Side-chain replacements in a minibinder against a calpain domain protein

The target is the Peptidase C2 calpain domain-containing protein from Tylenchomorpha.

Target sequence: MWNIKVPYKKSQKEAGEWRGPTAAGCGNDAAKGGREAYFKNPVYHIALEDGSDDNCLLVDLRGPKEYSVGFDLVQVSSFRNRPFERKDSGAFRPGFTFLQLDQVPGGVYALRPMTFVSGQEGPFIIRVQCSCNFSIKKIQ

Starting binder: QDDEIFVRPYRNTARYYVEELGAGRISLERFEAFRDRVRNSARANAGYPDYARQLREIYRAMEASPVYRRAQ

Structure prediction before any mutation:
């Protein structure tokens, strides 16, 4: 399924960090805010330009190797109201994880980088590669 | 709240730990620590019965895995 047939048009890195209230974890620690902590993580919008609804998208996340890291991806909007089921990076992995998709509609997507364990502070780097042009912006 | 948002991290990470234990890339102690974390979370979330049940299924699957049984 990898995208040998559809070359990526654009690649961009975005640096960020988990710090203080935003080092919230994935919502699995009742003593550290429980499920509400999930919503306090940094959030980025990836806006795919209109054109194709059959885009290839690769998102990866790097953080400190001692942290198990993960993210999810949720559609905020699409140009033609195309459905998009919530995706995630799978397992939370030490220091690096990724999500590779095809058939991604043009539109805006919310990306939420997280650590599995609440309270883990430090820098991260998001990389986005896509078969269409896009922008990425920190929302919170 | 959508239970799936909170169950998937445990489910996916538990599968990963089974694979890592089988490949010799993590210790039995590390595997058991994560299994215990899932079990403790199931207990702490007794007020969400469907969520707690799913967490119990996850740690029991870790315990039942052939990889874990051979490592003991």
């Amino acid at each position: 399924m990898w995208n040998i047939k559809v070359p990526y048009k654009k690649s961009q890195k975005e640096a960020g960090e988990w710090r203080g209230p935003t080092a919230a974890g994935c919502g699995n620690d009742a003593a550290k805010g429980g499920r509400e902590a999930y919503f306090k993580n940094p959030v980025y919008h990836i806006a795919l330009e209109d054109g194709s609804d059959d885009n290839c998208l690769l998102v990866d996340l790097r953080g400190p190797k001692e942290y198990s890291v993960g993210f999810d991806l949720v559609q905020v909007s699409s140009f033609r109201n195309r459905p998009f089921e919530r995706k995630d990076s799978g397992a939370f992995r030490p220091g690096f994880t990724f999500l590779q998709l095809d058939q991604v509609p043009g539109g805006v997507y919310a990306l939420r980088p997280m650590t599995f364990v609440s309270g883990q502070e430090g820098p991260f780097i998001i990389r986005v590669q896509c078969s269409c042009n896009f922008s990425i912006k920190k929302i919170q | 709240q959508d239970d799936e948002i909170f169950v998937r991290p445990y489910r996916n990470t538990a599968r990963y730990y089974v694979e890592e234990l089988g490949a010799g890339r993590i210790s039995l102690e590390r595997f058991e620590a994560f299994r215990d974390r899932v079990r403790n979370s199931a207990r702490a979330n007794a007020g969400y019965p469907d969520y707690a049940r799913q967490l119990r299924e996850i740690y029991r699957a870790m315990e039942a895995s052939p990889v874990y049984r051979r490592a003991q």

Every structure and outcome here comes from computer prediction, and none has been measured.

Round 1. The replacement p.Arg37Asn changes a residue in the binder's second helix that rests against target Phe116. Computed binding goes down, and the starting binder remains the parent sequence. Asn37 only grazes target Asn28 and Phe116, although binder Tyr51 gains contact with target Arg35. Asparagine is probably too short to replace arginine's long stem.

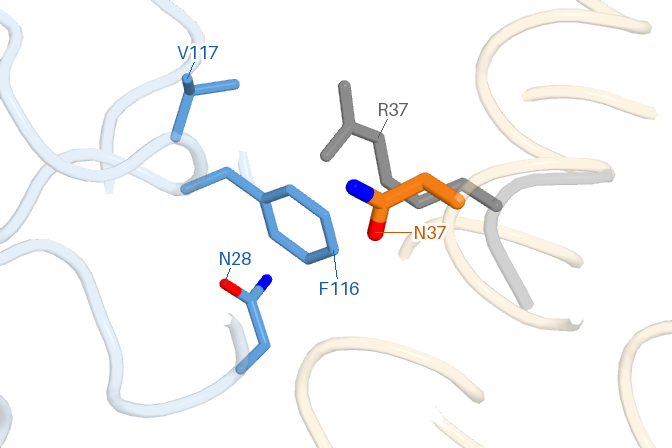
The p.Arg37Asn site near target Asn28, Phe116 and Val117, with the old side chain gray, the new one orange and target residues blue. Throughout, dashed lines are the polar contacts of just the one model drawn; the text follows the consensus of the predictions, so the two can differ.

Round 2. Binder Asp3, in the first helix, forms a salt bridge with target Arg35, and p.Asp3Val removes its charge. The result is a large predicted loss, so Asp3 stays. The variant cannot be placed reliably on the target, which suggests that the charge pair helps anchor this end of the helix.

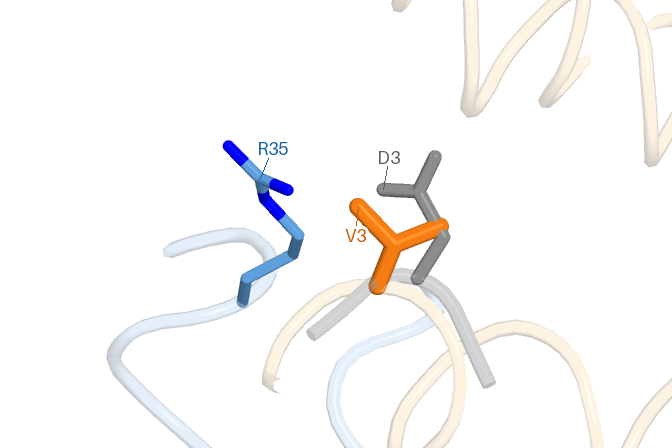
The p.Asp3Val site beside target Arg35.

Round 3. Further along that helix, p.Thr13Arg replaces a threonine that hydrogen-bonds to the backbone of target Phe92. This is predicted to be very harmful and is discarded. No dependable binding position emerges. Arginine may be too long here, or its charge unwelcome near target Arg93.

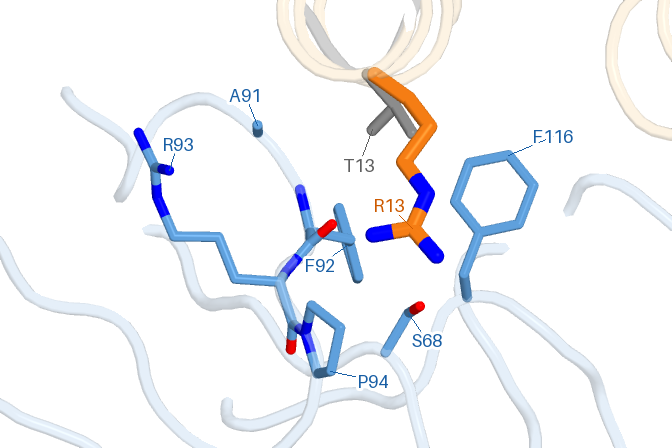
The p.Thr13Arg variant laid onto the earlier design's pose, near target Ala91, Phe92, Arg93 and Phe116.

Round 4. The binder's Phe6, also in the first helix, lies against target Gly27, Arg35 and Tyr38. With p.Phe6His, the design comes out far behind in the prediction, and the parent sequence is kept. The arrangement of the complex becomes uncertain. Histidine's smaller, more polar ring is probably a poor cover for this patch.

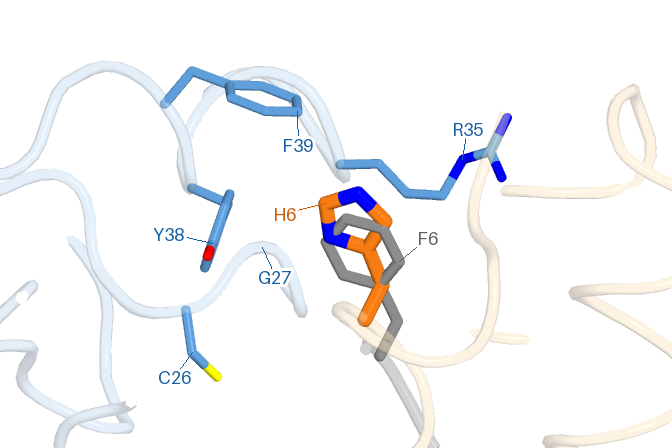
The p.Phe6His site among target Gly27, Arg35 and Tyr38.

Round 5. In p.Pro9Lys, lysine replaces a first-helix proline that touches target Cys26, Phe92 and Phe116. Computed binding goes up sharply, and this variant becomes the parent sequence. Lys9 lies along target Cys26, Tyr38, Phe92 and Met114 and forms a salt bridge with Asp72, while binder Tyr51 picks up target Arg35. Lysine seems well suited because its carbon chain can cross a hydrophobic surface to deliver a charge to the acid. Removing proline may also steady the helix.

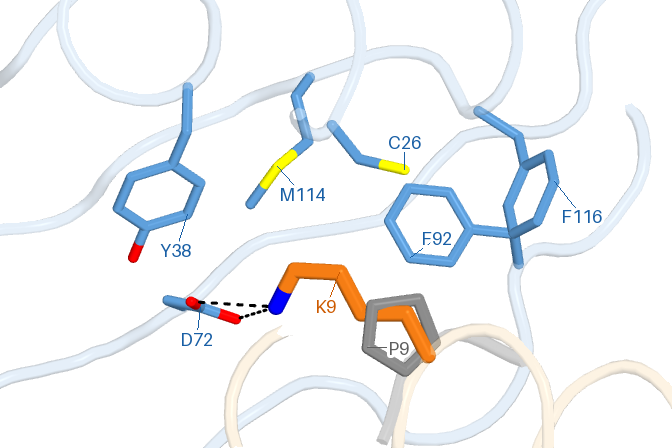
The p.Pro9Lys site with target Cys26, Tyr38, Asp72, Phe92, Met114 and Phe116.

Round 6. Gly47 sits in a binder loop with no lasting target contact, and p.Gly47Asp gives it an acidic side chain. The prediction is essentially unchanged, and glycine is retained. Asp47 also stays clear of the target, which probably explains the indifference.

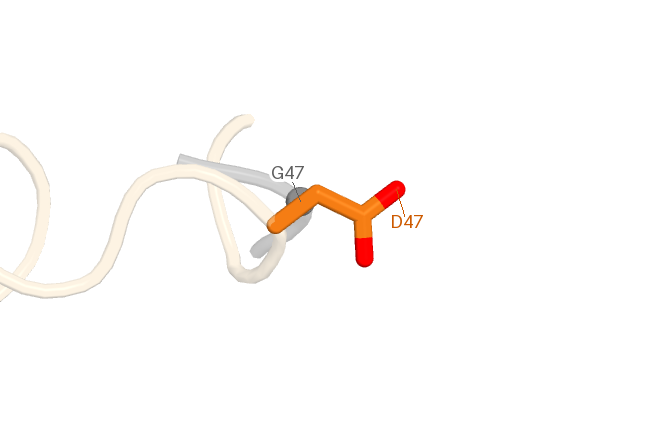
The p.Gly47Asp site, with no target residue close enough to draw.

Round 7. The replacement p.Ser41Asn enlarges a second-helix residue that just brushes target Asn28. It brings a predicted loss and is dropped. Asn41 presses against Asn28 and hydrogen-bonds to its backbone, and binder Thr13 gains target Phe116, but binder Tyr10 loses its own bond to the Asn28 backbone. The new hydrogen bond may therefore be a trade rather than an addition.

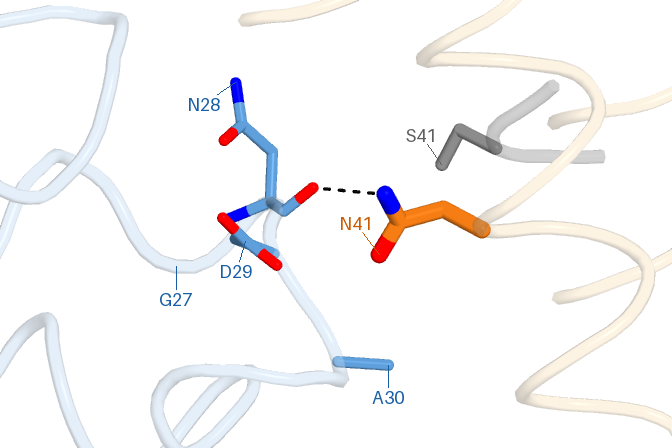
The p.Ser41Asn site beside target Gly27, Asn28, Asp29 and Ala30.

Round 8. Now p.Arg37Asn is applied to the parent sequence carrying Lys9, where binder Arg37 still leans on target Phe116. Computed binding falls steeply, so arginine stays. Asn37 makes a hydrogen bond to target Asn28 but leaves Phe116. A short polar contact apparently cannot make up for arginine's reach and charge.

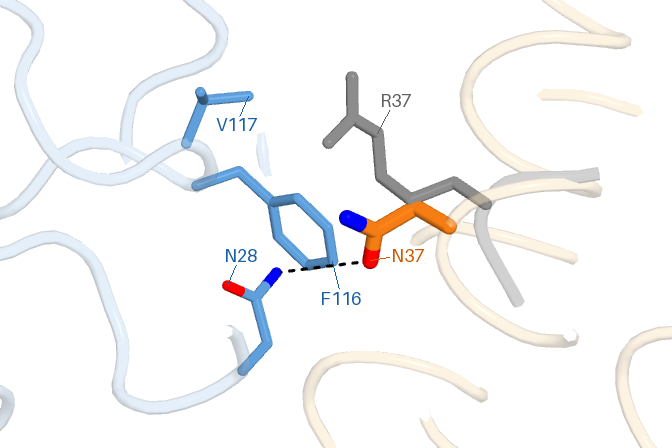
The p.Arg37Asn site in the Lys9 binder, near target Asn28, Phe116 and Val117.

Round 9. With p.Glu32Arg, the charge is reversed at a second-helix position that has no persistent contact with the target. The replacement is predicted to be harmless but offers no advantage, and it is not carried forward. Arg32 finds no partner on the target either, so the charge here seems to matter little.

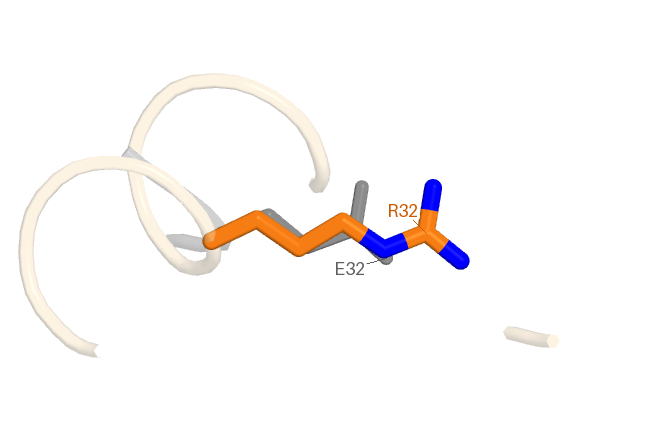
The p.Glu32Arg site, with no target residue near enough to show.

Round 10. Next, p.Arg37His puts a ring in place of the binder arginine that contacts target Phe116. The variant comes out far behind in the prediction and is set aside. It has no trustworthy placement on the target. Like asparagine, histidine is shorter than arginine and largely uncharged, so length, charge or both may be needed.

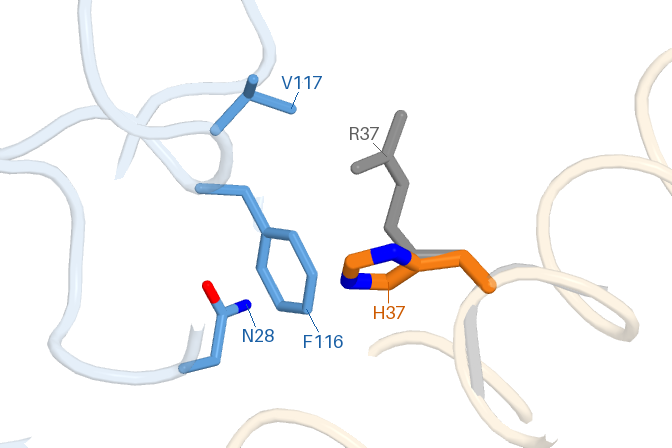
The p.Arg37His variant laid onto the earlier design's pose, near target Asn28, Phe116 and Val117.

Round 11. The replacement p.Asp3Thr substitutes a neutral, polar side chain for the binder acid paired with target Arg35. Computed binding goes down, and Asp3 is kept. Thr3 still touches Arg35, but without a salt bridge. Binder Asn45 gains a hydrogen bond to that arginine, and binder Arg37 reaches target Val117, yet these do not compensate. Together with the valine result, this points to the negative charge as the useful feature.

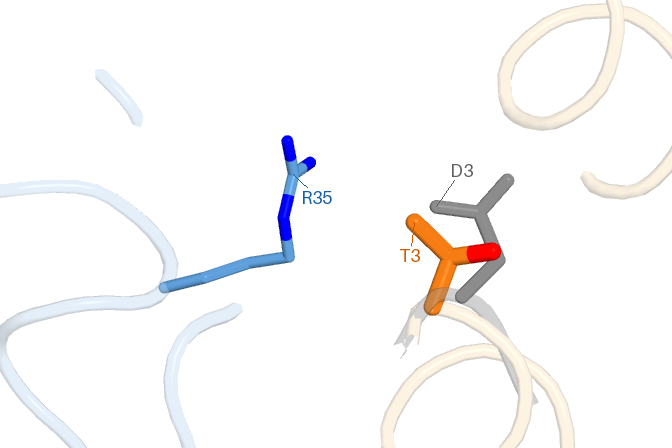
The p.Asp3Thr site next to target Arg35.

Round 12. In p.Thr13Gln, a longer neutral side chain replaces the binder threonine bonded to the backbone of target Phe92. This is predicted to be helpful, and the variant with Lys9 and Gln13 becomes the parent sequence. Gln13 keeps the hydrogen bond and also nestles against target Ala91, Phe92 and Phe116. Binder Tyr10 and Arg37 give up Phe116, Arg37 moves against target Asn28, and binder Tyr16 loses target Pro94. Glutamine probably fills the space better than threonine while avoiding arginine's extra length and charge.

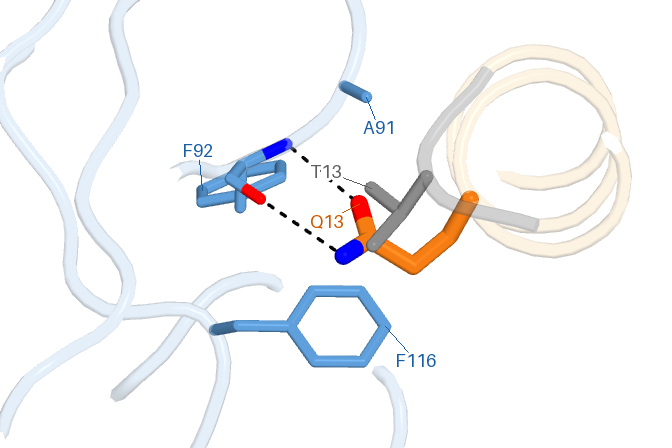
The p.Thr13Gln site with target Ala91, Phe92 and Phe116.

Round 13. Binder Arg8, in the first helix, makes a salt bridge with target Asp88, and p.Arg8Met offers a long but uncharged substitute. A large predicted loss follows, leaving the parent sequence unchanged. Met8 holds no consistent contact with the target, suggesting that length is of little use here without the positive charge.

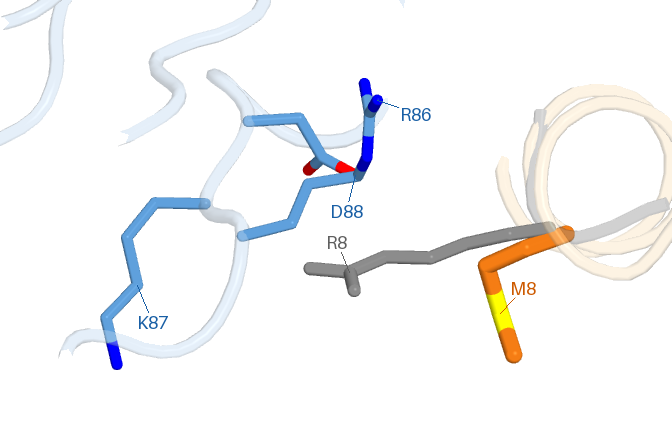
The p.Arg8Met site near target Arg86, Lys87 and Asp88.

Round 14. At the same position, p.Arg8Tyr exchanges the partner of target Asp88 for an aromatic residue. Computed binding drops a long way, and Arg8 stays. The model no longer settles on a convincing complex. Tyrosine can donate a hydrogen bond but, like methionine, cannot form the salt bridge, which is the likely problem.

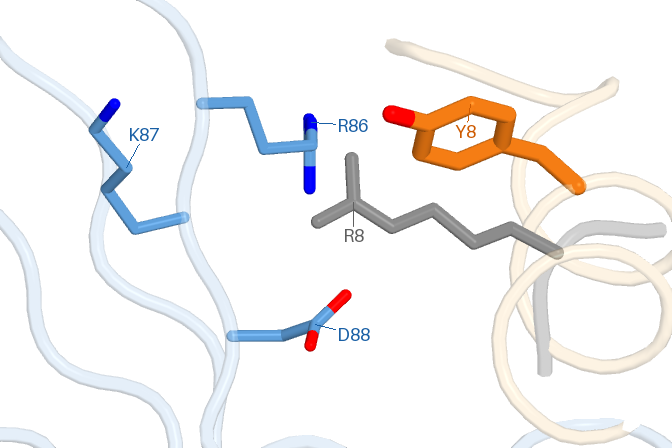
The p.Arg8Tyr site near target Arg86, Lys87 and Asp88.

Round 15. The replacement p.Phe6Leu puts a branched hydrophobic side chain where the binder's ring meets target Gly27, Arg35 and Tyr38. It is predicted to be very harmful and is not kept. Leu6 touches target Cys26, Gly27 and Arg35 but misses Tyr38. Binder Ile5 and Lys9 lose Tyr38 too, and Lys9 also leaves target Met114. New contacts from binder Tyr10 to target Phe116, and from binder Asn45 and Tyr48 to target Arg35, do not offset this. A broad ring seems necessary to seat the helix against Tyr38.

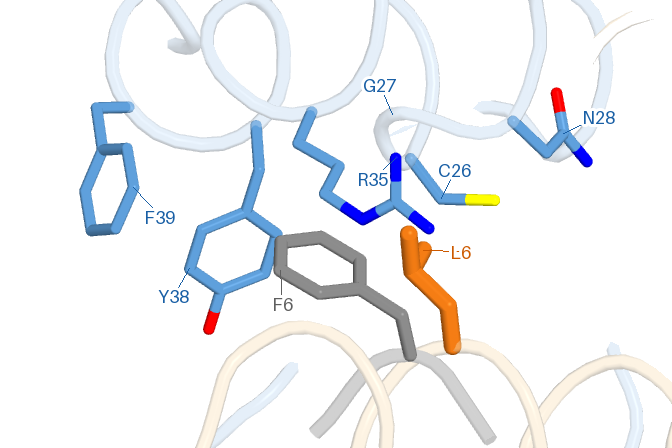
The p.Phe6Leu site among target Cys26, Gly27, Arg35 and Tyr38.

Round 16. With p.Arg15Ala, a first-helix arginine that has no regular target contact is trimmed to a methyl group. Computed binding stays about level, and the parent sequence is retained. Ala15 is equally uninvolved. The contrast with binder Arg8 suggests that an arginine's value depends on having a partner.

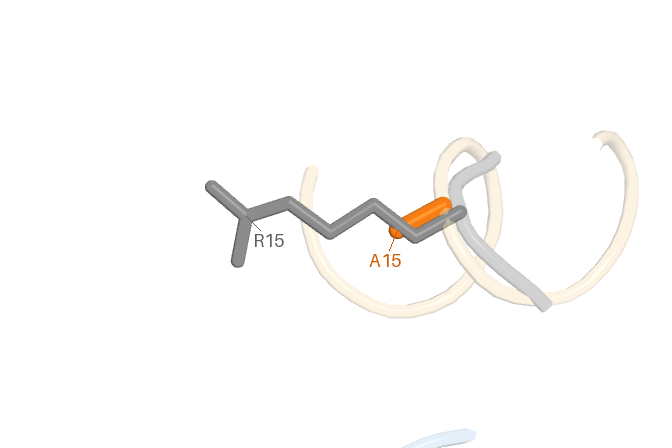
The p.Arg15Ala site, with no target residue within drawing range.

Round 17. In p.Phe6Trp, the binder ring lying on target Gly27, Arg35 and Tyr38 is enlarged. The replacement is predicted to be harmless, with no clear gain, so Phe6 remains. Trp6 keeps all three contacts, adds target Phe39 and hydrogen-bonds to the backbone of target Cys26. Its tolerance fits a preference for a large, mostly nonpolar ring, but the contacts do not explain why the additions bring no benefit.

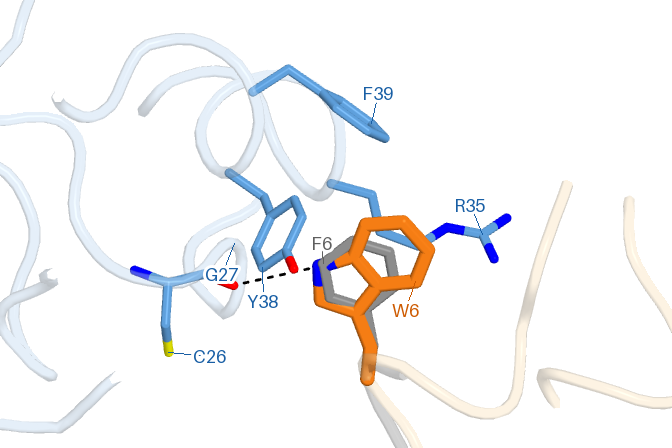
The p.Phe6Trp site with target Cys26, Gly27, Arg35, Tyr38 and Phe39.

The best design overall is p.Pro9Lys + p.Thr13Gln. It comes out far ahead of the starting binder in the prediction, and its interface is modelled with confidence.

Final binder: QDDEIFVRKYRNQARYYVEELGAGRISLERFEAFRDRVRNSARANAGYPDYARQLREIYRAMEASPVYRRAQ

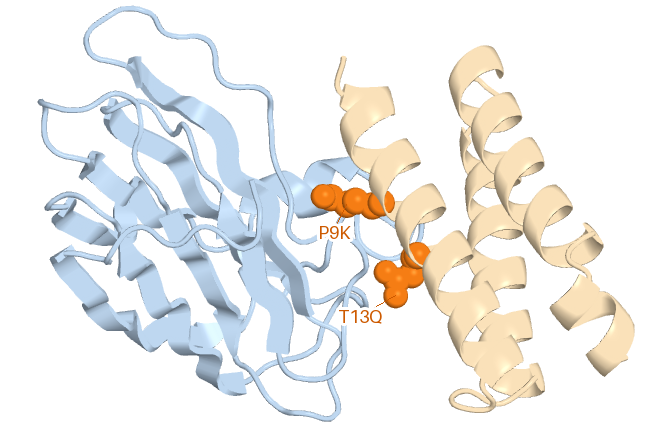
The whole final complex, with the target pale blue, the binder pale orange and the side chains of p.Pro9Lys + p.Thr13Gln as orange spheres.

Against this target, the predictions favor an interface carried mainly by the binder's first helix, with three charge pairs: an acid at position 3 for target Arg35, arginine at 8 for target Asp88, and lysine at 9 reaching over hydrophobic residues to target Asp72. Position 6 calls for phenylalanine or tryptophan against target Gly27, Arg35 and Tyr38. Position 13 does best with glutamine, a neutral side chain that bonds to the target's Phe92 backbone while covering nearby surface.

In the second helix, the predictions favor arginine at 37, which in the final model touches target Asn28 and pairs with Asp29, and a small serine at 41, which bonds to the Asn28 backbone. Binder Ile5, Tyr10, Tyr16, Phe34 and Tyr51 also touch the target, but their preferences are untested. Positions 15, 32 and 47 tolerate the replacements tried.

The changes to avoid, by these predictions, are removing the charge at 3 or 8, using histidine or leucine at 6, placing arginine at 13, shortening the side chain at 37, and enlarging 41 to asparagine. An added hydrogen bond alone is no promise of better computed binding, especially when an existing contact is lost in exchange.